Design review of a minibinder against a phage protein

The binder covered a largely acidic patch on its target, a phage protein, made of several strands, a loop bearing a tryptophan and the end of a nearby helix.

Target sequence: MTLDEFKKSGLELEHDCIVIDDDNQTNIIKFWFEAVSTRDTNELIKVYVATDWAVEFSFNVMVDDTPETLIHMAESCIKDAYNDENV

Starting binder, 64 residues: NPYSKAERERLIAEIDRRLAGLADRAREARRELAEGPSPDVERERERVLETGRQLRVERKALRA

Computed backbone of the complex, before any changes:
């Protein structure tokens, strides 16, 4: 995915990650993607996933990555962080 | 259990407000990093996110 493709993808818009907690309550965490480029090229090195919950991730972007794949990866990471997967 | 349900909800709402503030600070750091690498700004971002992590641990304990 190039930087131009990223900007057209809608990934920079807010998305809702829906998390159902242990009490079966619905929680919504808003997230979006932000591009990282080390230089002014059309090359997309990685993306940040930013949230309204003070949690962030970064992914290296592969040539054949799709917006849907990136959204699914981001949702998985947010759900793991929300559920405190390590403890 | 030292907290009533209403007290837990109030404390969780306070944590959520603090998390939103930390997210704003993290956004400012990302804006600065978009203009170029800065180890000091990266360190500030990491500190903000770590504070957020600690708050989320407290939040989870209040819901248990």
């Amino acid at each position: 995915m190039t930087l131009d493709e990223f900007k057209k993808s809608g990934l920079e818009l807010e998305h809702d990650c829906i998390v159902i907690d242990d009490d079966n309550q619905t929680n919504i965490i808003k997230f979006w993607f932000e591009a990282v480029s080390t230089r002014d090229t059309n090359e997309l090195i990685k993306v940040y996933v930013a949230t309204d919950w003070a949690v962030e991730f970064s992914f290296n972007v592969m040539v054949d990555d799709t917006p849907e794949t990136l959204i699914h990866m981001a949702e998985s990471c947010i759900k793991d962080a929300y559920n405190d997967e390590n403890v | 259990n030292p907290y009533s349900k209403a007290e837990r909800e109030r404390l969780i709402a306070e944590i959520d407000r603090r998390l939103a503030g930390l997210a704003d600070r993290a956004r400012e750091a990302r804006r600065e990093l978009a203009e170029g690498p800065s180890p000091d700004v990266e360190r500030e971002r990491e500190r903000v996110l770590e504070t957020g992590r600690q708050l989320r641990v407290e939040r989870k304990a209040l819901r248990a």

All structures and effects on binding here were computed, so they are plausible estimates rather than measurements.

On the binder's first helix, L19 lay against target W53, A23 against target D52 and A54, and R30 formed salt bridges with target E34 and E56. On its second helix, R45 paired with target E56, L49 rested on target A54 and E56, and R56 hydrogen-bonded to the target backbone at W53 and A54. Further along, binder K60 bonded to the backbone of target N83, and binder R63 paired with target D21. Each variant edited the current lead, meaning the best binder up to that point.

Variant 1. Once R30Q/L49T was introduced, the binder was predicted to hold the target more loosely. It could no longer be placed reliably. Glutamine removed the charge that had paired with target E34 and E56, and threonine offered less nonpolar surface to target A54 and E56. Either edit could have been responsible.

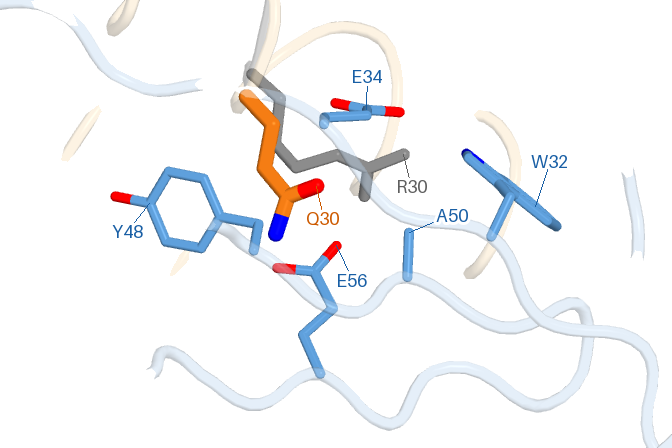
R30Q laid onto the earlier pose, with the old side chain in gray, the new one in orange and target residues including E34, Y48 and E56 in blue. Throughout, dashed lines are the polar contacts of just the one model drawn; the description keeps to bonds found in a majority of the models.

Variant 2. D16T/E42R came out worse than the current lead in the computed comparison. Binder D16 had only grazed target W53, and binder E42 had made no lasting contact. Those contacts did not explain why the variant lacked a dependable pose.

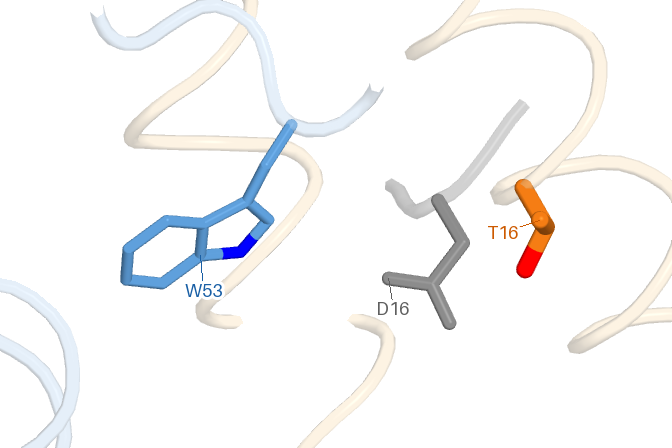
D16T beside target W53.

Variant 3. R45L, set against the current lead, was a weaker predicted binder. No convincing arrangement of the complex emerged. Leucine could not replace the salt bridge from binder R45 to target E56, which suggested that this carboxylate needed a polar partner here.

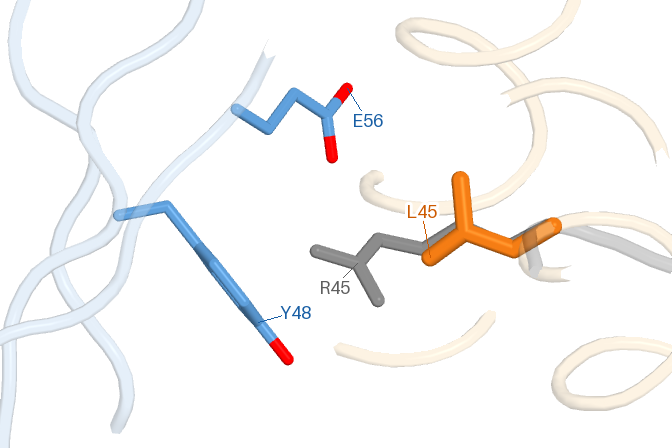
R45L laid onto the earlier pose, near target Y48 and E56.

Variant 4. For this binder, A23N was expected to hinder binding. The alanine's methyl group had sat against target D52 and A54, and with asparagine the placement became uncertain. The larger, polar amide probably fitted poorly so close to the target loop.

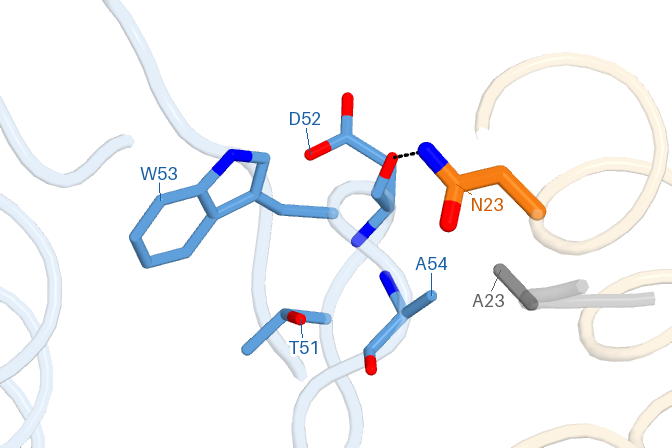
A23N with target T51, D52, W53 and A54.

Variant 5. The prediction for A26Y placed it below the current lead. Binder A26 had just brushed target E56, and the tyrosine variant had no trustworthy pose. There may have been too little room for an aromatic ring between the helix and the target strand.

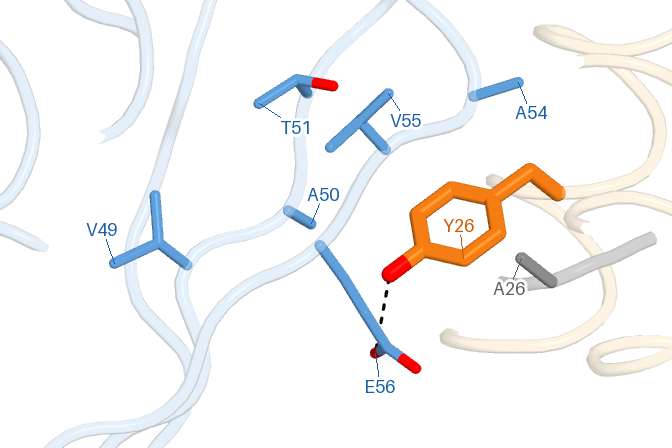
A26Y among target residues including A50, A54 and E56.

Variant 6. With A23E in place, the modelled binding loosened. The binder's position was again unresolved. Glutamate added bulk where alanine had met target D52 and A54, and its negative charge may also have been repelled by that aspartate.

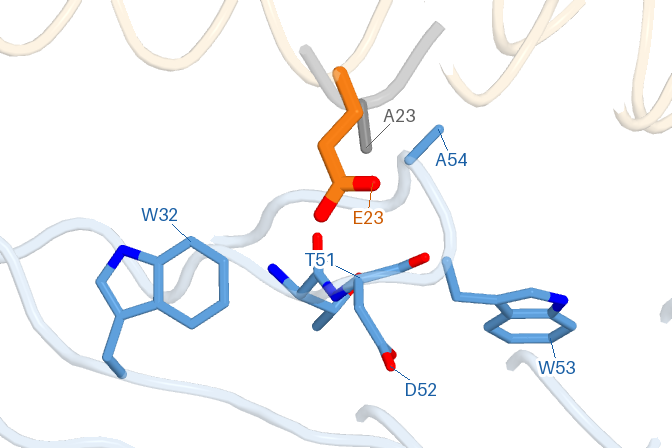
A23E near target W32, D52, W53 and A54.

Variant 7. Compared with the current lead, K5R/L49Y was predicted to be worse. It gave no reliable complex. Binder K5 had lacked a steady partner, whereas binder L49 had rested on target A54 and E56, so the tyrosine was the likelier cause, although the edits were not separated.

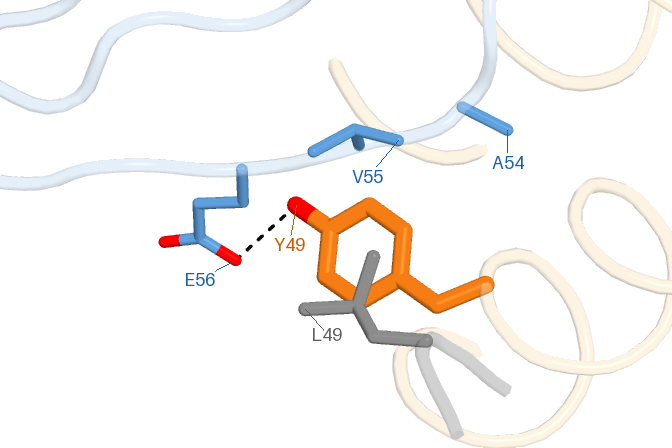
L49Y with target A54, V55 and E56.

Variant 8. D16N was computed to be a weaker binder than the current lead. Exchanging the acid for a similarly sized amide left the pose in doubt. The faint earlier contact with target W53 offered no clear reason.

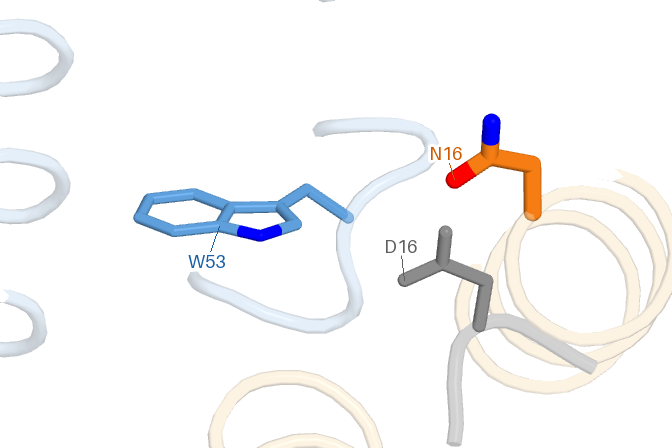
D16N beside target W53.

Variant 9. L49F hindered predicted binding. Phenylalanine kept the nonpolar character of the leucine that had covered target A54 and E56, yet the binder could not be positioned with confidence. Along with the tyrosine variant, this suggested that a broad, rigid ring was the wrong shape for the site.

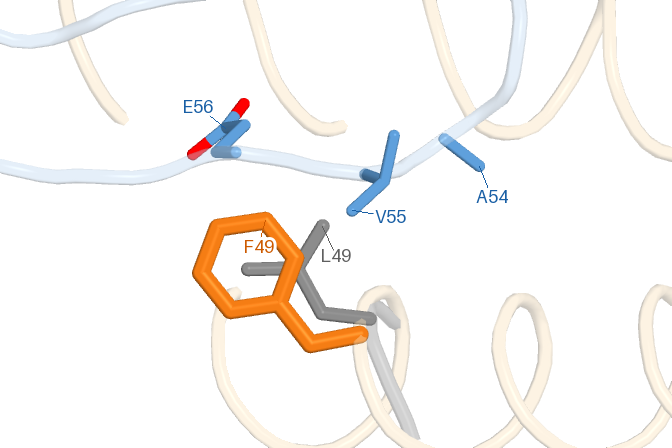
L49F laid onto the earlier pose, with target A54, V55 and E56.

Variant 10. Modelling put R63Q far above the current lead, and the edit was carried forward. The arginine's salt bridge to target D21 gave way to glutamine hydrogen bonds with target D21, N27 and Y82. Binder R59 also gained a hydrogen bond to target N27 and contact with target W53, while binder R30 and L49 eased off target E56, and binder K60 left target D84. A shorter amide, able both to donate and to accept hydrogen bonds, apparently suited this polar cluster better than a charge pair did.

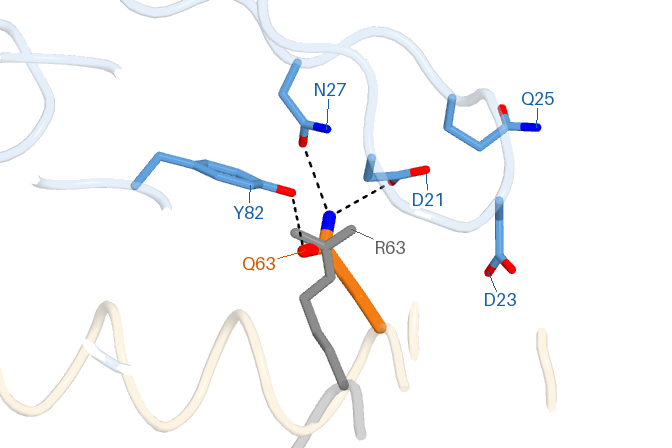
R63Q among target residues including D21, N27 and Y82.

Variant 11. Once A23V was made, the binder was expected to bind far more loosely. Valine reached target W53 as well as D52 and A54, but the pose shifted. Binder L19, R27 and L49 lost their respective contacts with target W53, W32 and A54, and new contacts with target E56 and E85 did not compensate. The branched side chain probably acted as a wedge.

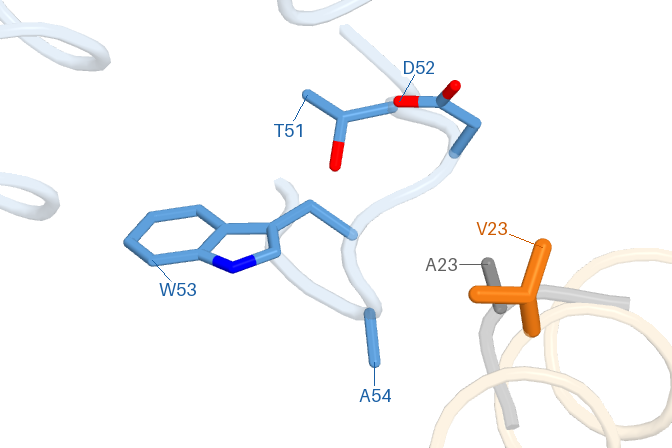
A23V with target T51, D52, W53 and A54.

Variant 12. R45H came out better than the current lead in the prediction and was kept alongside R63Q. Histidine replaced the salt bridge to target E56 with a hydrogen bond, and binder R30 and L49 settled back against that glutamate. Binder A23 and L49 lost contact with target A54, and binder Q63 lost its bond to target N27. Unlike leucine, histidine preserved a polar partner for target E56, and its shorter reach may have let its neighbours close in.

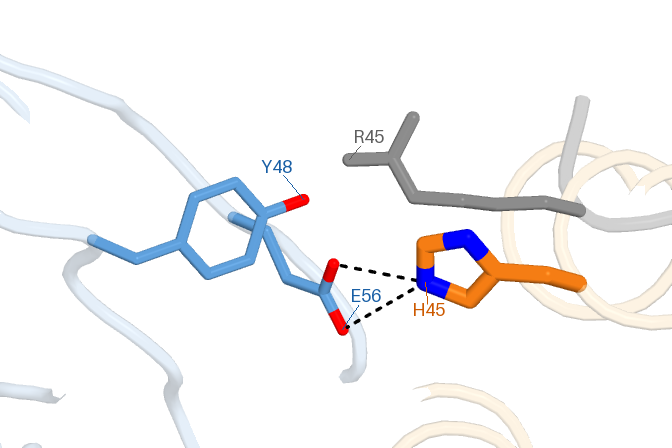
R45H near target Y48 and E56.

Variant 13. A20K, set against the current lead, was predicted to be a roughly equivalent binder and was not kept at this step. Like alanine, lysine only skimmed target D52, and the opposite charges formed no salt bridge.

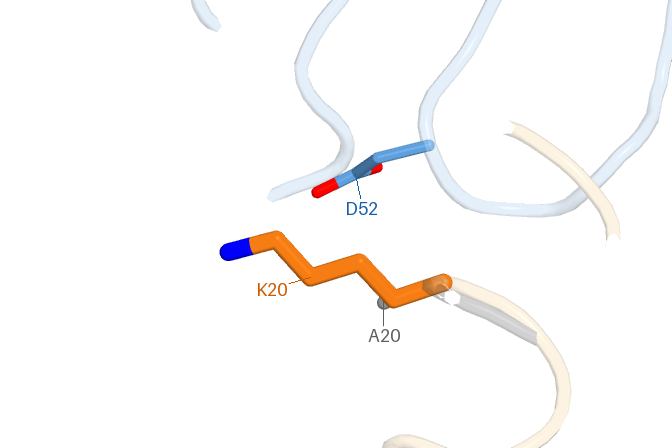
A20K beside target D52.

Variant 14. For this binder, D16E/L22Y was computed to hinder binding severely. Binder D16 and L22 had lightly touched target W53 and A54, respectively, and the variant had no dependable pose. Tyrosine may have crowded the interface, but its effect could not be separated from that of the longer acid.

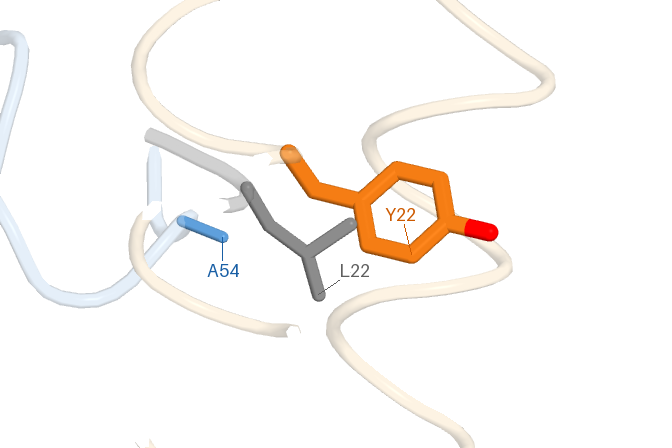
L22Y beside target A54.

Variant 15. The prediction placed A20K/K60R above the current lead, and both edits were carried forward. Binder K60 had by now only grazed target Y82 and N83, whereas arginine lay against that tyrosine and hydrogen-bonded to its backbone. Binder Q63 also gained close contact with target D21, while binder K20 still hardly reached target D52. Since A20K alone had been neutral, the gain probably came from arginine's longer reach and flat guanidinium group.

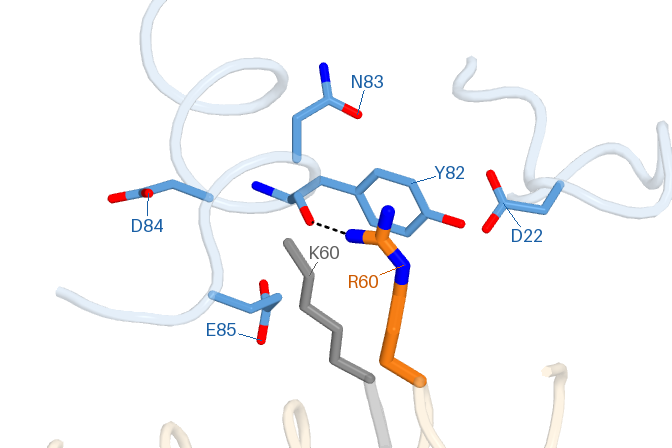
K60R with target residues including Y82, N83 and D84.

Variant 16. With R53Y introduced, the binder was predicted to hold the target more loosely. The arginine had brushed target E85, while tyrosine found no steady partner. Binder R60 lost its bond to the backbone of target Y82, and binder Q63 let go of target D21. A positive charge near this acidic edge may have helped to seat the second helix.

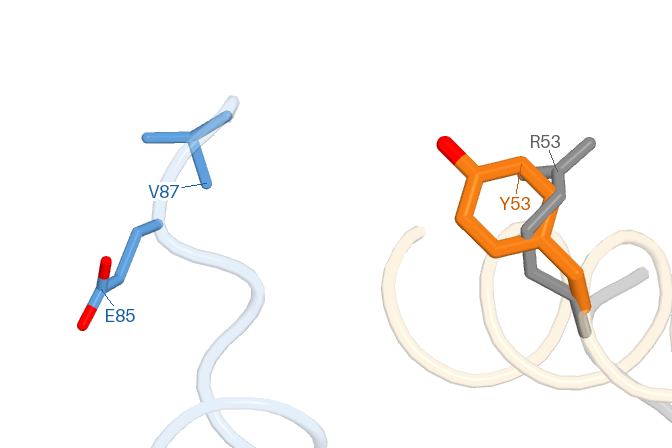
R53Y near target E85 and V87.

Variant 17. A26I/R59F was far worse than the current lead in the computed comparison. Isoleucine met target A54, and phenylalanine lay against target W53 and Y82 but could not keep the arginine's hydrogen bond to target N27. The pose shifted, bringing binder K20 onto target D52, loosening binder R30's fit against target E56 and separating binder Q63 from target D21. Added bulk at position 26, the lost hydrogen bond, or both could have caused this.

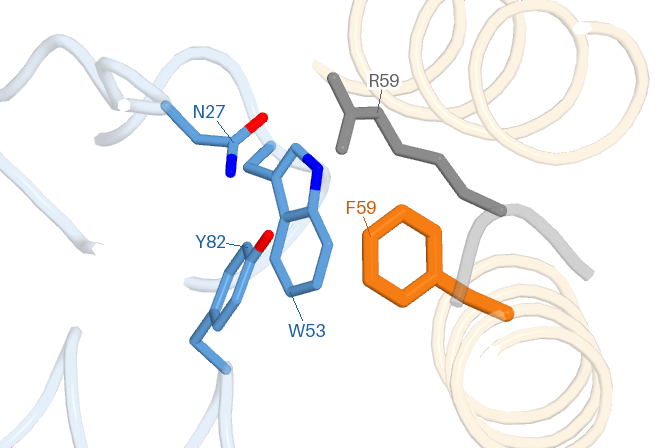
R59F with target N27, W53 and Y82.

Variant 18. R56F, set against the current lead, was a far weaker predicted binder. No reliable pose remained. The arginine had leaned on target W53 while bonding to the target backbone at W53 and A54. A phenyl ring could supply surface but no hydrogen-bond donors, so those backbone bonds were probably an important anchor.

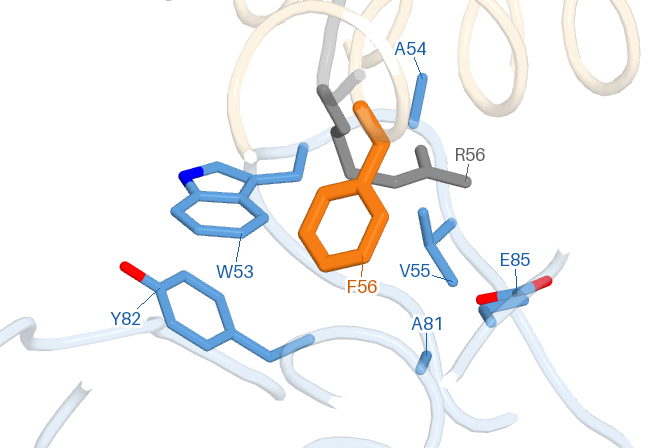
R56F among target residues including W53, A54, V55 and Y82.

Variant 19. L22I was expected to hinder binding greatly. Isoleucine pressed against target A54, which leucine had scarcely touched. On the other helix, binder R60 lost its bond to the backbone of target Y82, and binder Q63 lost its hold on target D21. Branching near the backbone may have disturbed the fit enough to trade those distant contacts for a local one.

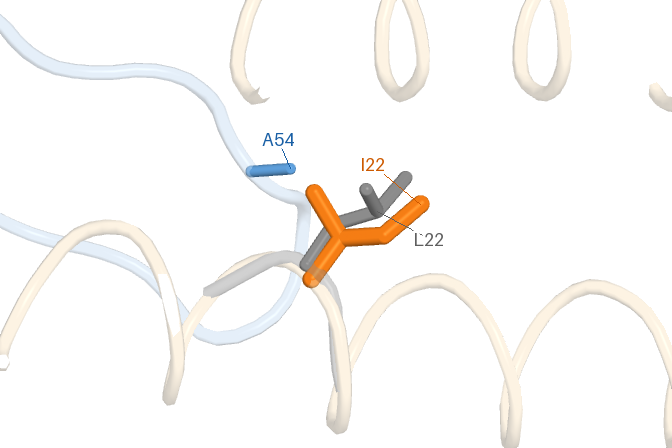
L22I beside target A54.

The best design overall was variant 15, which carried A20K/R45H/K60R/R63Q. It had a confidently modelled interface and was predicted to bind far better than the starting binder.

Final sequence: NPYSKAERERLIAEIDRRLKGLADRAREARRELAEGPSPDVEREHERVLETGRQLRVERRALQA

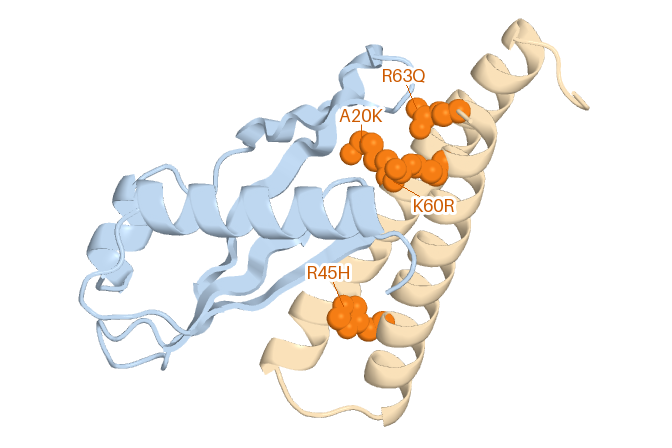
The whole final complex, with the target in pale blue, the binder in pale orange and the side chains changed by A20K/R45H/K60R/R63Q as orange spheres.

The predictions favored a binder that met this target with well-placed polar side chains. Around target E34 and E56, the best design used binder R27 and R30 for salt bridges, histidine at 45 for a hydrogen bond and leucine at 49 for close contact. Around target W53, it used binder L19 for nonpolar cover, R56 for backbone hydrogen bonds and R59 to reach target N27. At the end of the second helix, the predictions favored arginine at 60 against target Y82 and, most strongly, glutamine at 63, which bonded to target D21 and N27 in the final model.

The predictions also favored keeping alanine at binder position 23, leucine at 22 and a small residue at 26. They disfavored aromatic rings at binder positions 26, 49, 53 and 56, and leucine at 45. Every variant that altered binder D16 fared worse, for unclear reasons, while position 20 accepted alanine or lysine. Extra bulk facing target D52 to A54 was the recurring thing to avoid, since predicted binding fell even when the new side chain gained contact.